# Mutating a nanobody against a CheW-like protein

The target was a CheW-like domain-containing protein from Anaerolineae, possibly a single domain of it. Its binding site lay mainly on β-strands that mixed hydrophobic and charged side chains.

Target sequence: MPTSGKCPSPRRTTAVADAAGTIPHLLFRLGDQHYALAIEQVIEVAAMVELVETPDIDDVFLGVANRHGAPLPVLDLRPVFRHPVPAVDTTTLFIVAHAAQQSAGLVVDEVLRIAHFDSSSLSQHVVRDRFVRSVVTHGDQMVQLLALSSLLAHYLPQAVSVHVEGEQTQ

Starting nanobody sequence: QVQLVESGGGLVQAGGSLRLSCAASRSNLRLFVMGWYRQAPGKQRELVADISMGGNPYYADSVKGRFTIARDNAKNTAYLQMNSLKPEDTAVYYCNAINAKNLRESLWGQGTQVTVSS

Here is the predicted structure of the unmutated complex.
């Protein structure tokens, strides 16, 4: 009998799934609908913090958080997908996410769990939405996978407090 | 080194009940999803139940209606109430949690044996 009590490595819990093409995703809720982000795009889940509000804030761009000494723009996903927008308070969670060298905090209604989706189903497209790249089923729920790069490129204003980020790349 | 500590396993007759507990070994861990996996001899480890930070539970079909998961965020503790136990529930049960500050990091307990005799 092999030694008991050895915990599996989190990086290798999906080794068979990787060979079969399943990819871990973070599931979250907006309104009564479920959405997902690939775990490789997610850094952490954090409680809401005080934001620095800039002149260009709106119902989606809420302002800038200080994350470990670096500015982090914060976006509310509820209005992006036309869901009710409850007031943000200290119990509100946001997902710190990254794509295409951009990062943001994403305010959601609830962060649920990690689920694994077949990579072949991730390429399917049922409904054309600029910020949803595919729709999959998880249990009895339809789950909409975010096109995070497109969403960040659309909503992140380049003039927010990140002007010092070497914007001379073109 | 052990990051989650399970307790409450043991031997029980079919139809009986057990309650498993799982607590973080360090008080400053912030845990995202907490839950239970089980592994029977010769089988792959499978999810039994988990619960989101906000208390939203998920159950495998094989335990739905018989098992109830709950968590106490102030104590970084999860509980699994297992009712109407069957011999098929016999396994080592592992507590699992995801670090909210790094969702790629799974934390695991050492496992607790649950044996259901017919």
């Amino acid at each position: 009998m092999p030694t008991s009590g050895k915990c599996p490595s989190p990086r290798r819990t999906t080794a068979v799934a990787d060979a079969a093409g399943t990819i871990p995703h973070l599931l979250f809720r907006l309104g009564d609908q479920h959405y997902a982000l690939a775990i490789e795009q997610v850094i952490e889940v954090a409680a809401m913090v005080e934001l620095v509000e800039t002149p260009d804030i709106d119902d989606v761009f809420l302002g800038v958080a200080n994350r470990h000494g670096a500015p982090l723009p914060v976006l509310d996903l509820r209005p992006v997908f036309r869901h009710p927008v409850p007031a943000v308070d200290t119990t509100t969670l946001f997902i710190v996410a990254h794509a295409a060298q951009q990062s943001a905090g994403l305010v959601v209604d609830e962060v649920l769990r990690i689920a694994h989706f077949d990579s072949s189903s991730l390429s399917q497209h049922v409904v054309r939405d600029r910020f949803v790249r595919s729709v999959v089923t998880h249990g009895d729920q339809m789950v909409q996978l975010l096109a995070l790069s497109s969403l960040l490129a659309h909503y992140l204003p380049q003039a927010v407090s990140v002007h010092v980020e070497g914007e001379q790349t073109q | 080194q052990v990051q989650l500590v399970e307790s409450g396993g043991g031997l029980v007759q079919a139809g009986g009940s057990l309650r498993l507990s799982c607590a973080a070994s360090r008080s400053n861990l912030r845990l995202f999803v907490m839950g239970w996996y089980r592994q029977a001899p010769g089988k792959q480890r499978e999810l039994v139940a988990d619960i989101s930070m906000g208390g939203n539970p998920y159950y495998a079909d094989s335990v739905k209606g018989r098992f109830t998961i709950a968590r106490d965020n102030a104590k970084n503790t999860a509980y699994l109430q297992m009712n109407s136990l069957k011999p098929e529930d016999t396994a080592v049960y592992y507590c699992n949690a995801i670090n909210a500050k790094n969702l790629r990091e799974s934390l695991w307990g050492q496992g607790t044996q649950v044996t259901v005799s017919s």

All structures and binding outcomes were computed from modelled interfaces, not measured. Residues are numbered sequentially along each chain, not by an antibody scheme. All mutations were in the nanobody, whose binding loops are CDR1, CDR2 and CDR3. The starting sequence served as the first lead.

## Design 1

The pair p.Val33Ala/p.Ile98Val was predicted to be unfavorable for binding. In CDR1, Val33 had packed against target Arg113, whereas alanine made no steady contact. In CDR3, Val98 still reached target Ile114. The nanobody shifted, losing packing on target Leu112 and a backbone hydrogen bond to Arg113. Shortening both side chains may have loosened the fit, and neither change was kept.

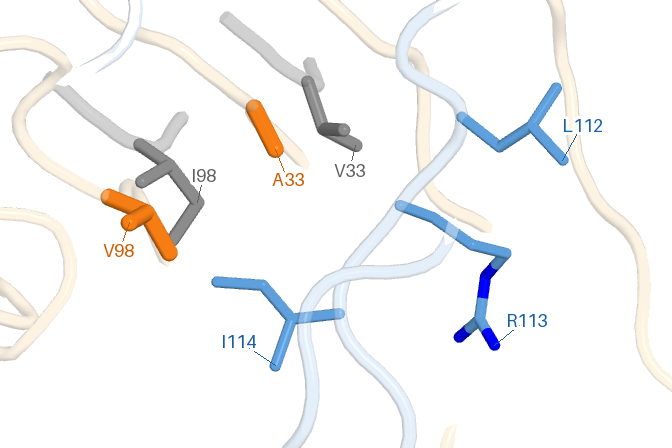
Mutations p.Val33Ala/p.Ile98Val are shown with old side chains gray, new ones orange, and target Leu112, Arg113 and Ile114 blue. Dashes in these pictures mark polar contacts in a single prediction; some don't hold up in repeat predictions, and the text doesn't count them.

## Design 2

The mutations p.Leu103Met/p.Ser106Leu were expected to weaken binding greatly. In CDR3, Leu103 had rested against target Leu26, Ile39, Glu44 and Val45, while Ser106 had no stable partner. The variant could not be placed reliably, so its contacts offered no explanation. The current lead stood.

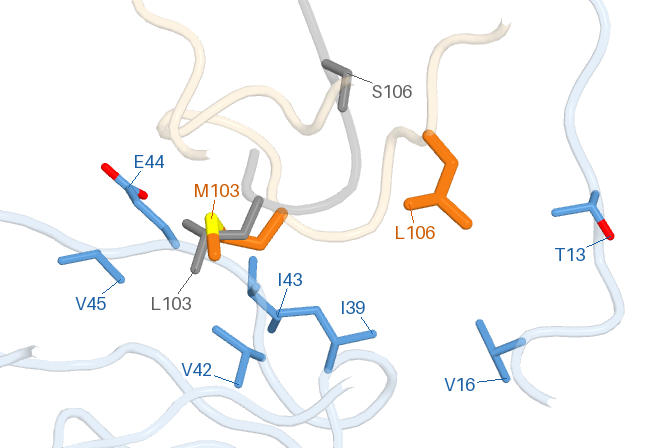
Mutations p.Leu103Met/p.Ser106Leu are shown with target Thr13, Ile39, Val42 and Val45.

## Design 3

Next to the current lead, the p.Asp50Gln/p.Tyr58Asp variant was predicted to bind far worse. Both CDR2 residues had engaged target Arg113, Asp50 through a salt bridge and Tyr58 through packing. Removing the charge at one position and the ring at the other plausibly left that arginine poorly held, although no dependable complex emerged. The pair was discarded.

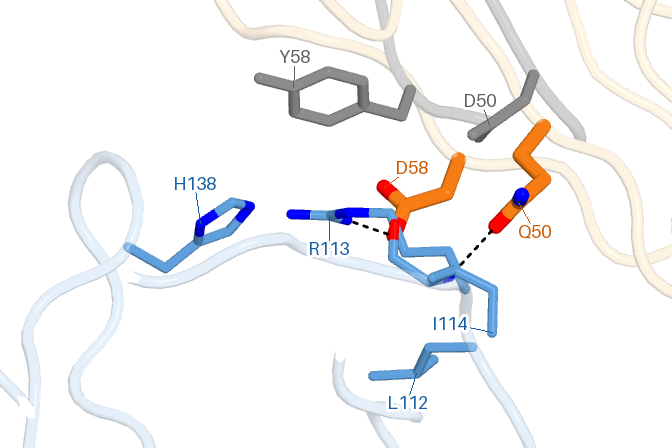
Mutations p.Asp50Gln/p.Tyr58Asp are shown with target Arg113 and His138.

## Design 4

For the p.Tyr58Ser/p.Leu103Phe variant, predicted binding deteriorated. Phe103 kept leucine's partners and added target Val42 and Ile114, but Ser58 only grazed target Arg113, and nanobody Arg104 lost a hydrogen bond to the backbone of target Glu40. The extra packing apparently did not offset these losses, so the current lead remained.

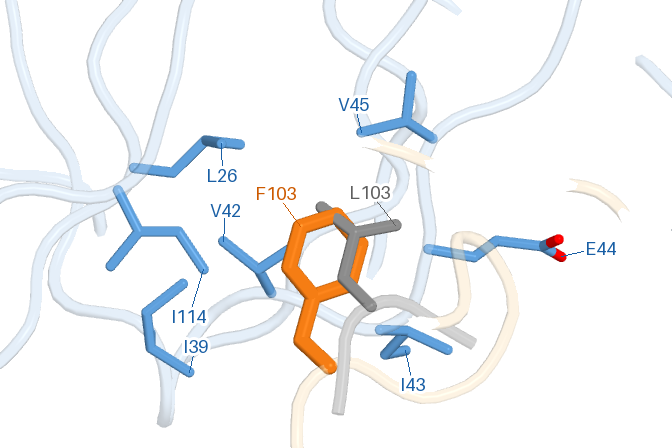
Mutation p.Leu103Phe is shown with target Leu26, Ile39, Val42, Val45 and Ile114.

## Design 5

The pair p.Phe32Asp/p.Gly54Pro was computed to be strongly unfavorable for binding. Phe32 in CDR1 had covered target Leu26, Val111, Leu112 and Arg113, while Gly54 in CDR2 had brushed target Glu110. A charge on this largely hydrophobic patch or a rigid proline in the loop could have been responsible, but the variant's placement was too uncertain to tell. Both were dropped.

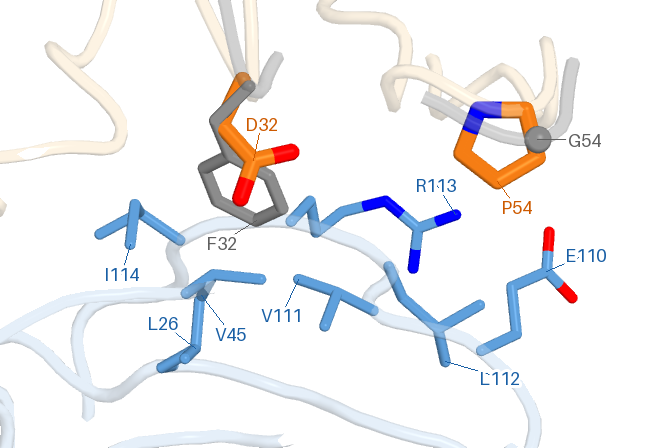
Mutations p.Phe32Asp/p.Gly54Pro are shown with target Leu26 and Glu110 through Ile114.

## Design 6

The mutation p.Asn56Thr was expected to strengthen binding. In CDR2, Asn56 had hydrogen-bonded to target Arg113. Threonine bonded to target Glu110 instead and preserved the packing on Leu112. As the nanobody shifted, its Lys101 gained a salt bridge to target Glu44. With a hydroxyl and a methyl group, threonine seemed suited to a spot where an acid neighbored a leucine. This design became the current lead.

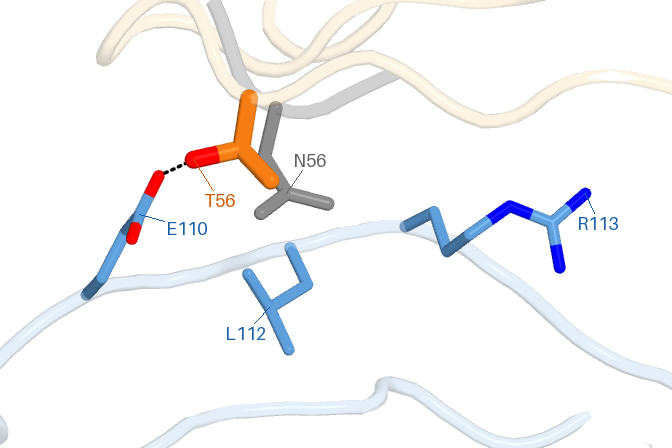
Mutation p.Asn56Thr is shown with target Glu110, Leu112 and Arg113.

## Design 7

Compared with the current lead, the p.Ser52Thr/p.Ile98Leu variant was predicted to bind much worse. Thr52 in CDR2 retained serine's hydrogen bond to target Glu110 but not its packing on Leu112, while Leu98 still met target Ile114. Nanobody Phe32 and Val33 both lost their packing on target Arg113. Altered branching may have displaced the loops, and the pair was rejected.

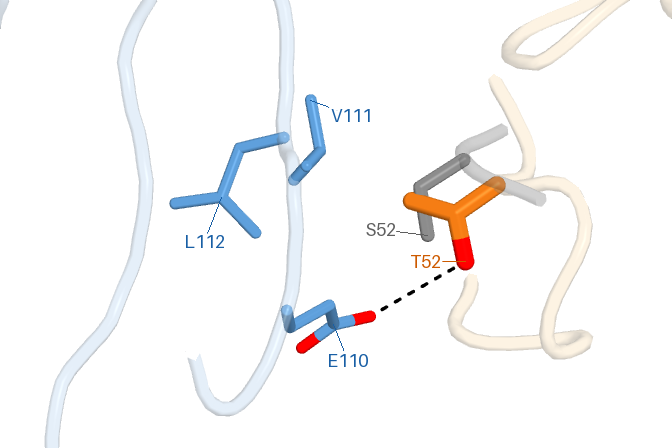
Mutation p.Ser52Thr is shown with target Glu110, Val111 and Leu112.

## Design 8

For the p.Tyr58Trp/p.Leu103Gln variant, modelled binding deteriorated sharply. A larger ring replaced the tyrosine against target Arg113, and a polar amide replaced the leucine among target Leu26, Ile39, Val42 and Val45. Either might have fitted poorly, but no trustworthy arrangement was obtained. Neither was retained.

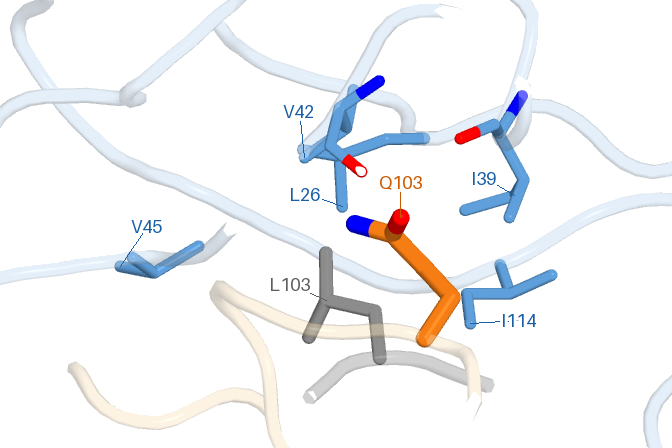
Mutation p.Leu103Gln is overlaid on the earlier design's pose, with target Leu26, Ile39, Val42 and Val45.

## Design 9

The pair p.Asn102Tyr/p.Leu107Phe was predicted to be highly unfavorable for binding. In CDR3, Asn102 had only skimmed target Ile43, and neither Leu107 nor the new rings made steady contact. The nanobody moved, and its Phe32 lost packing on target Leu26, Val111 and Leu112. The effect was presumably indirect, and the current lead was unchanged.

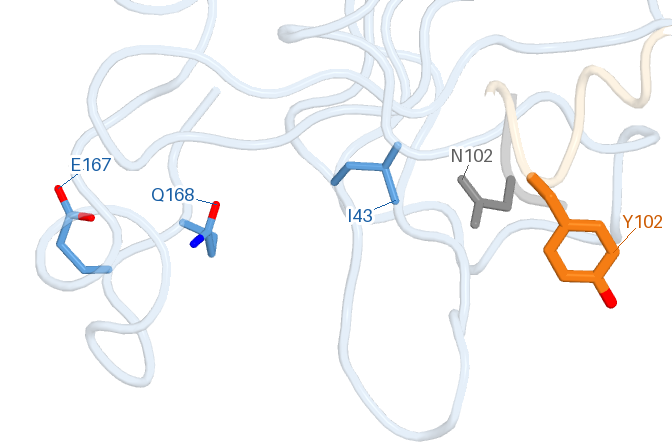
Mutation p.Asn102Tyr is shown with target Ile43, Glu167 and Gln168.

## Design 10

The mutation p.Ser106Gly was expected to leave binding about the same. Although the nanobody shifted, neither residue held the target steadily, suggesting that this side chain contributed little. Serine stayed.

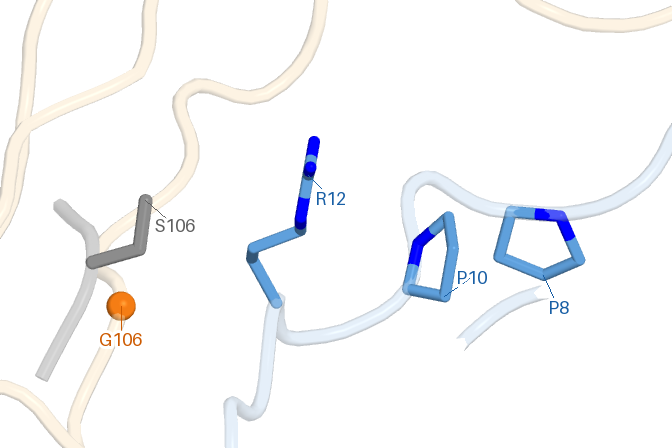
Mutation p.Ser106Gly is shown with target Pro8, Pro10 and Arg12.

## Design 11

Next to the current lead, the p.Ala100Leu/p.Lys101Ser variant was predicted to bind better. In CDR3, Leu100 preserved alanine's backbone-to-backbone hydrogen bond with target Val45 and added packing on Val45 and Val111. Ser101 gave up lysine's salt bridge to target Glu44. Hydrophobic burial may have outweighed that loss, but the mutations were not tested separately.

The nanobody also shifted, and its Phe32 lost the same contacts as in design 9, so that loss alone could not explain the earlier result. This design, which also carried Thr56, became the current lead.

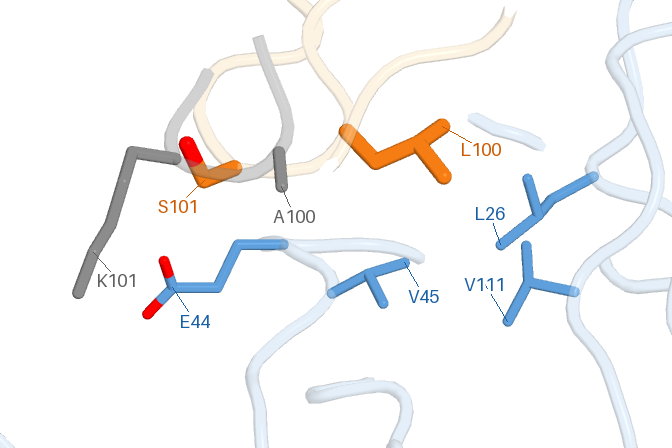
Mutations p.Ala100Leu/p.Lys101Ser are shown with target Leu26, Glu44, Val45 and Val111.

## Design 12

For the p.Met53Thr/p.Ser106Gly variant, predicted binding was essentially unchanged. Met53 in CDR2 had packed against target Leu93, whereas threonine only grazed Leu93 and Val111. Gly106 lost serine's faint contact with target Pro10. Both original contacts appeared dispensable, but the pair was not adopted.

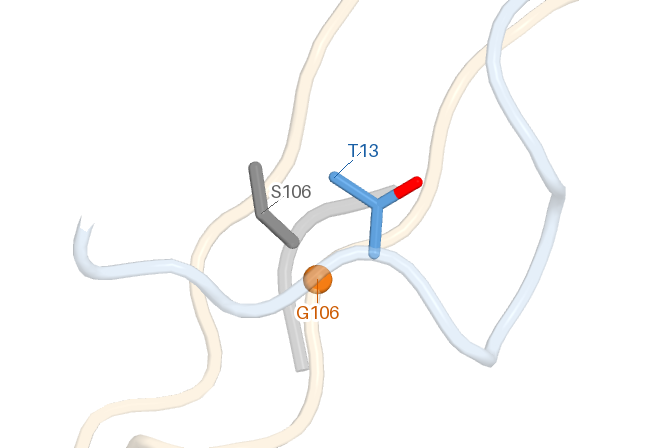
Mutation p.Ser106Gly is shown with target Thr13.

## Design 13

The pair p.Val33Ile/p.Ser106Gly had no clear effect on computed binding. Ile33 packed against target Arg113 as valine had, and Gly106, like serine, lightly touched target Pro10. Isoleucine's extra carbon seemed tolerated without benefit, so the current lead stood.

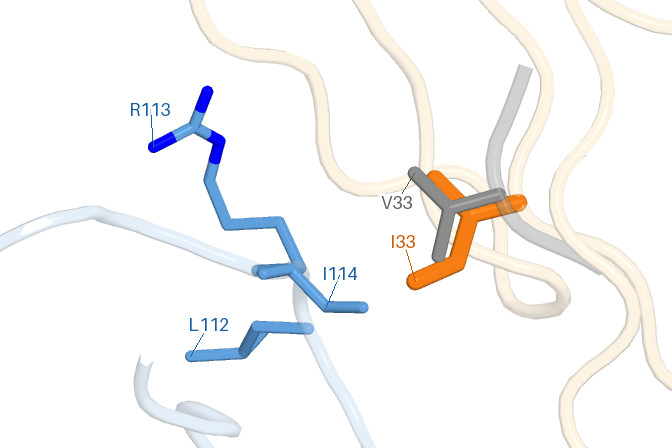
Mutation p.Val33Ile is shown with target Leu112, Arg113 and Ile114.

## Design 14

The mutations p.Leu103Trp/p.Ser106Val were expected to weaken binding. Leu103 by now packed only against target Val42. Tryptophan added target Ile39 and Ile114, and Val106 reached target Thr14. However, nanobody Leu100 lost its hydrogen bond and packing with target Val45, and Asp50 lost packing on target Arg113. The added bulk may have pushed CDR3 out of place, and both mutations were dropped.

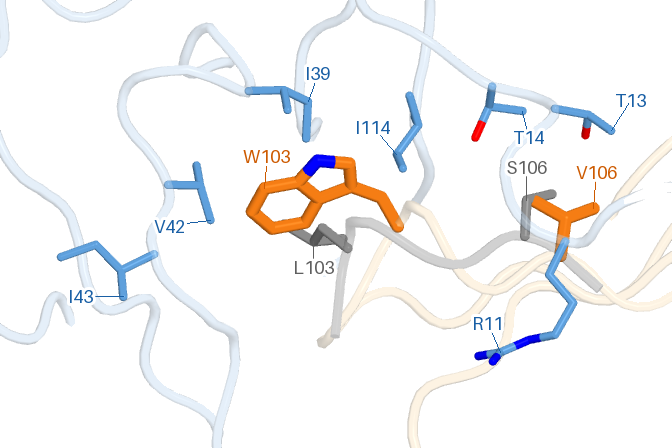
Mutations p.Leu103Trp/p.Ser106Val are shown with target Thr14, Ile39, Val42 and Ile114.

## Design 15

Against the current lead, which now carried Leu100 and Ser101, the p.Ser106Gly variant was predicted to bind about equally well. Losing the slight contact with target Pro10 again seemed to cost little. Serine was retained.

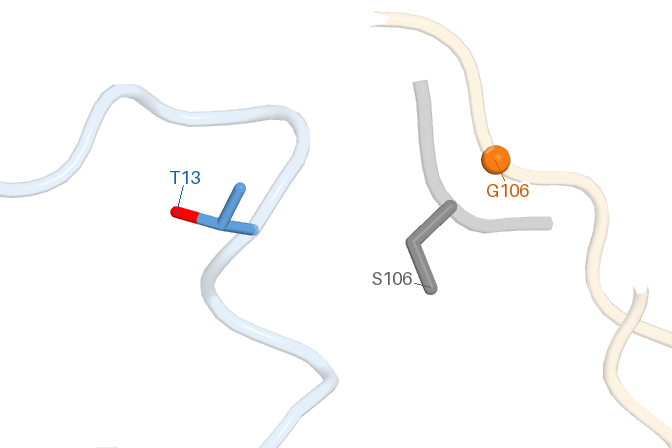
Mutation p.Ser106Gly is shown with target Thr13.

## Design 16

For the p.Ser101Pro variant, modelled binding stayed about level. Serine had brushed target Glu44 and Val45, and proline did likewise while also grazing Ile43. The loop apparently accommodated the rigid residue with a shift in position, but the mutation was not carried forward.

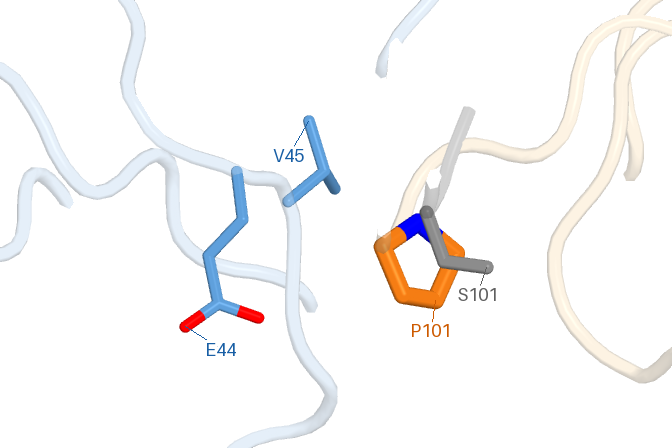
Mutation p.Ser101Pro is shown with target Glu44 and Val45.

## The final design and the target's preferences

Design 11 was the best overall. It carried p.Asn56Thr/p.Ala100Leu/p.Lys101Ser and was predicted to bind far better than the starting nanobody, through a confidently modelled interface.

Final sequence: QVQLVESGGGLVQAGGSLRLSCAASRSNLRLFVMGWYRQAPGKQRELVADISMGGTPYYADSVKGRFTIARDNAKNTAYLQMNSLKPEDTAVYYCNAINLSNLRESLWGQGTQVTVSS

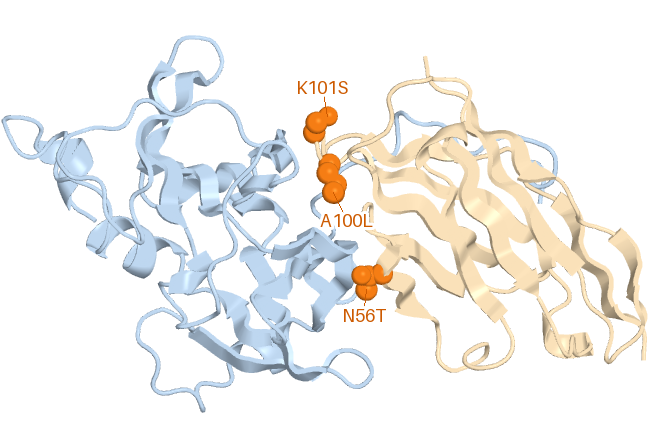
The final complex is shown with the target pale blue, the nanobody pale orange, and the side chains of p.Asn56Thr/p.Ala100Leu/p.Lys101Ser as orange spheres.

The predictions favored surrounding target Arg113 with an acid at nanobody position 50, tyrosine at 58, and valine or isoleucine at 33. The small hydroxyl-bearing Ser52 and Thr56 suited target Glu110 and Leu112. Elsewhere, nanobody Leu31 and Met53 covered target Leu93, and framework Lys64 paired with target Asp140.

In CDR3, the predictions favored medium-sized aliphatic residues: Ile98 against target Ile114, Leu103 against target Val42, and Leu100 against target Val45 and Val111, with its backbone hydrogen bond intact. Proline at 101 and glycine at 106 were tolerated.

The changes to avoid were stripping away the partners of target Arg113, putting charged or polar groups on the hydrophobic patch, and adding bulky rings to CDR3. Each of these cautions rested on paired mutations, so no single substitution could take the blame.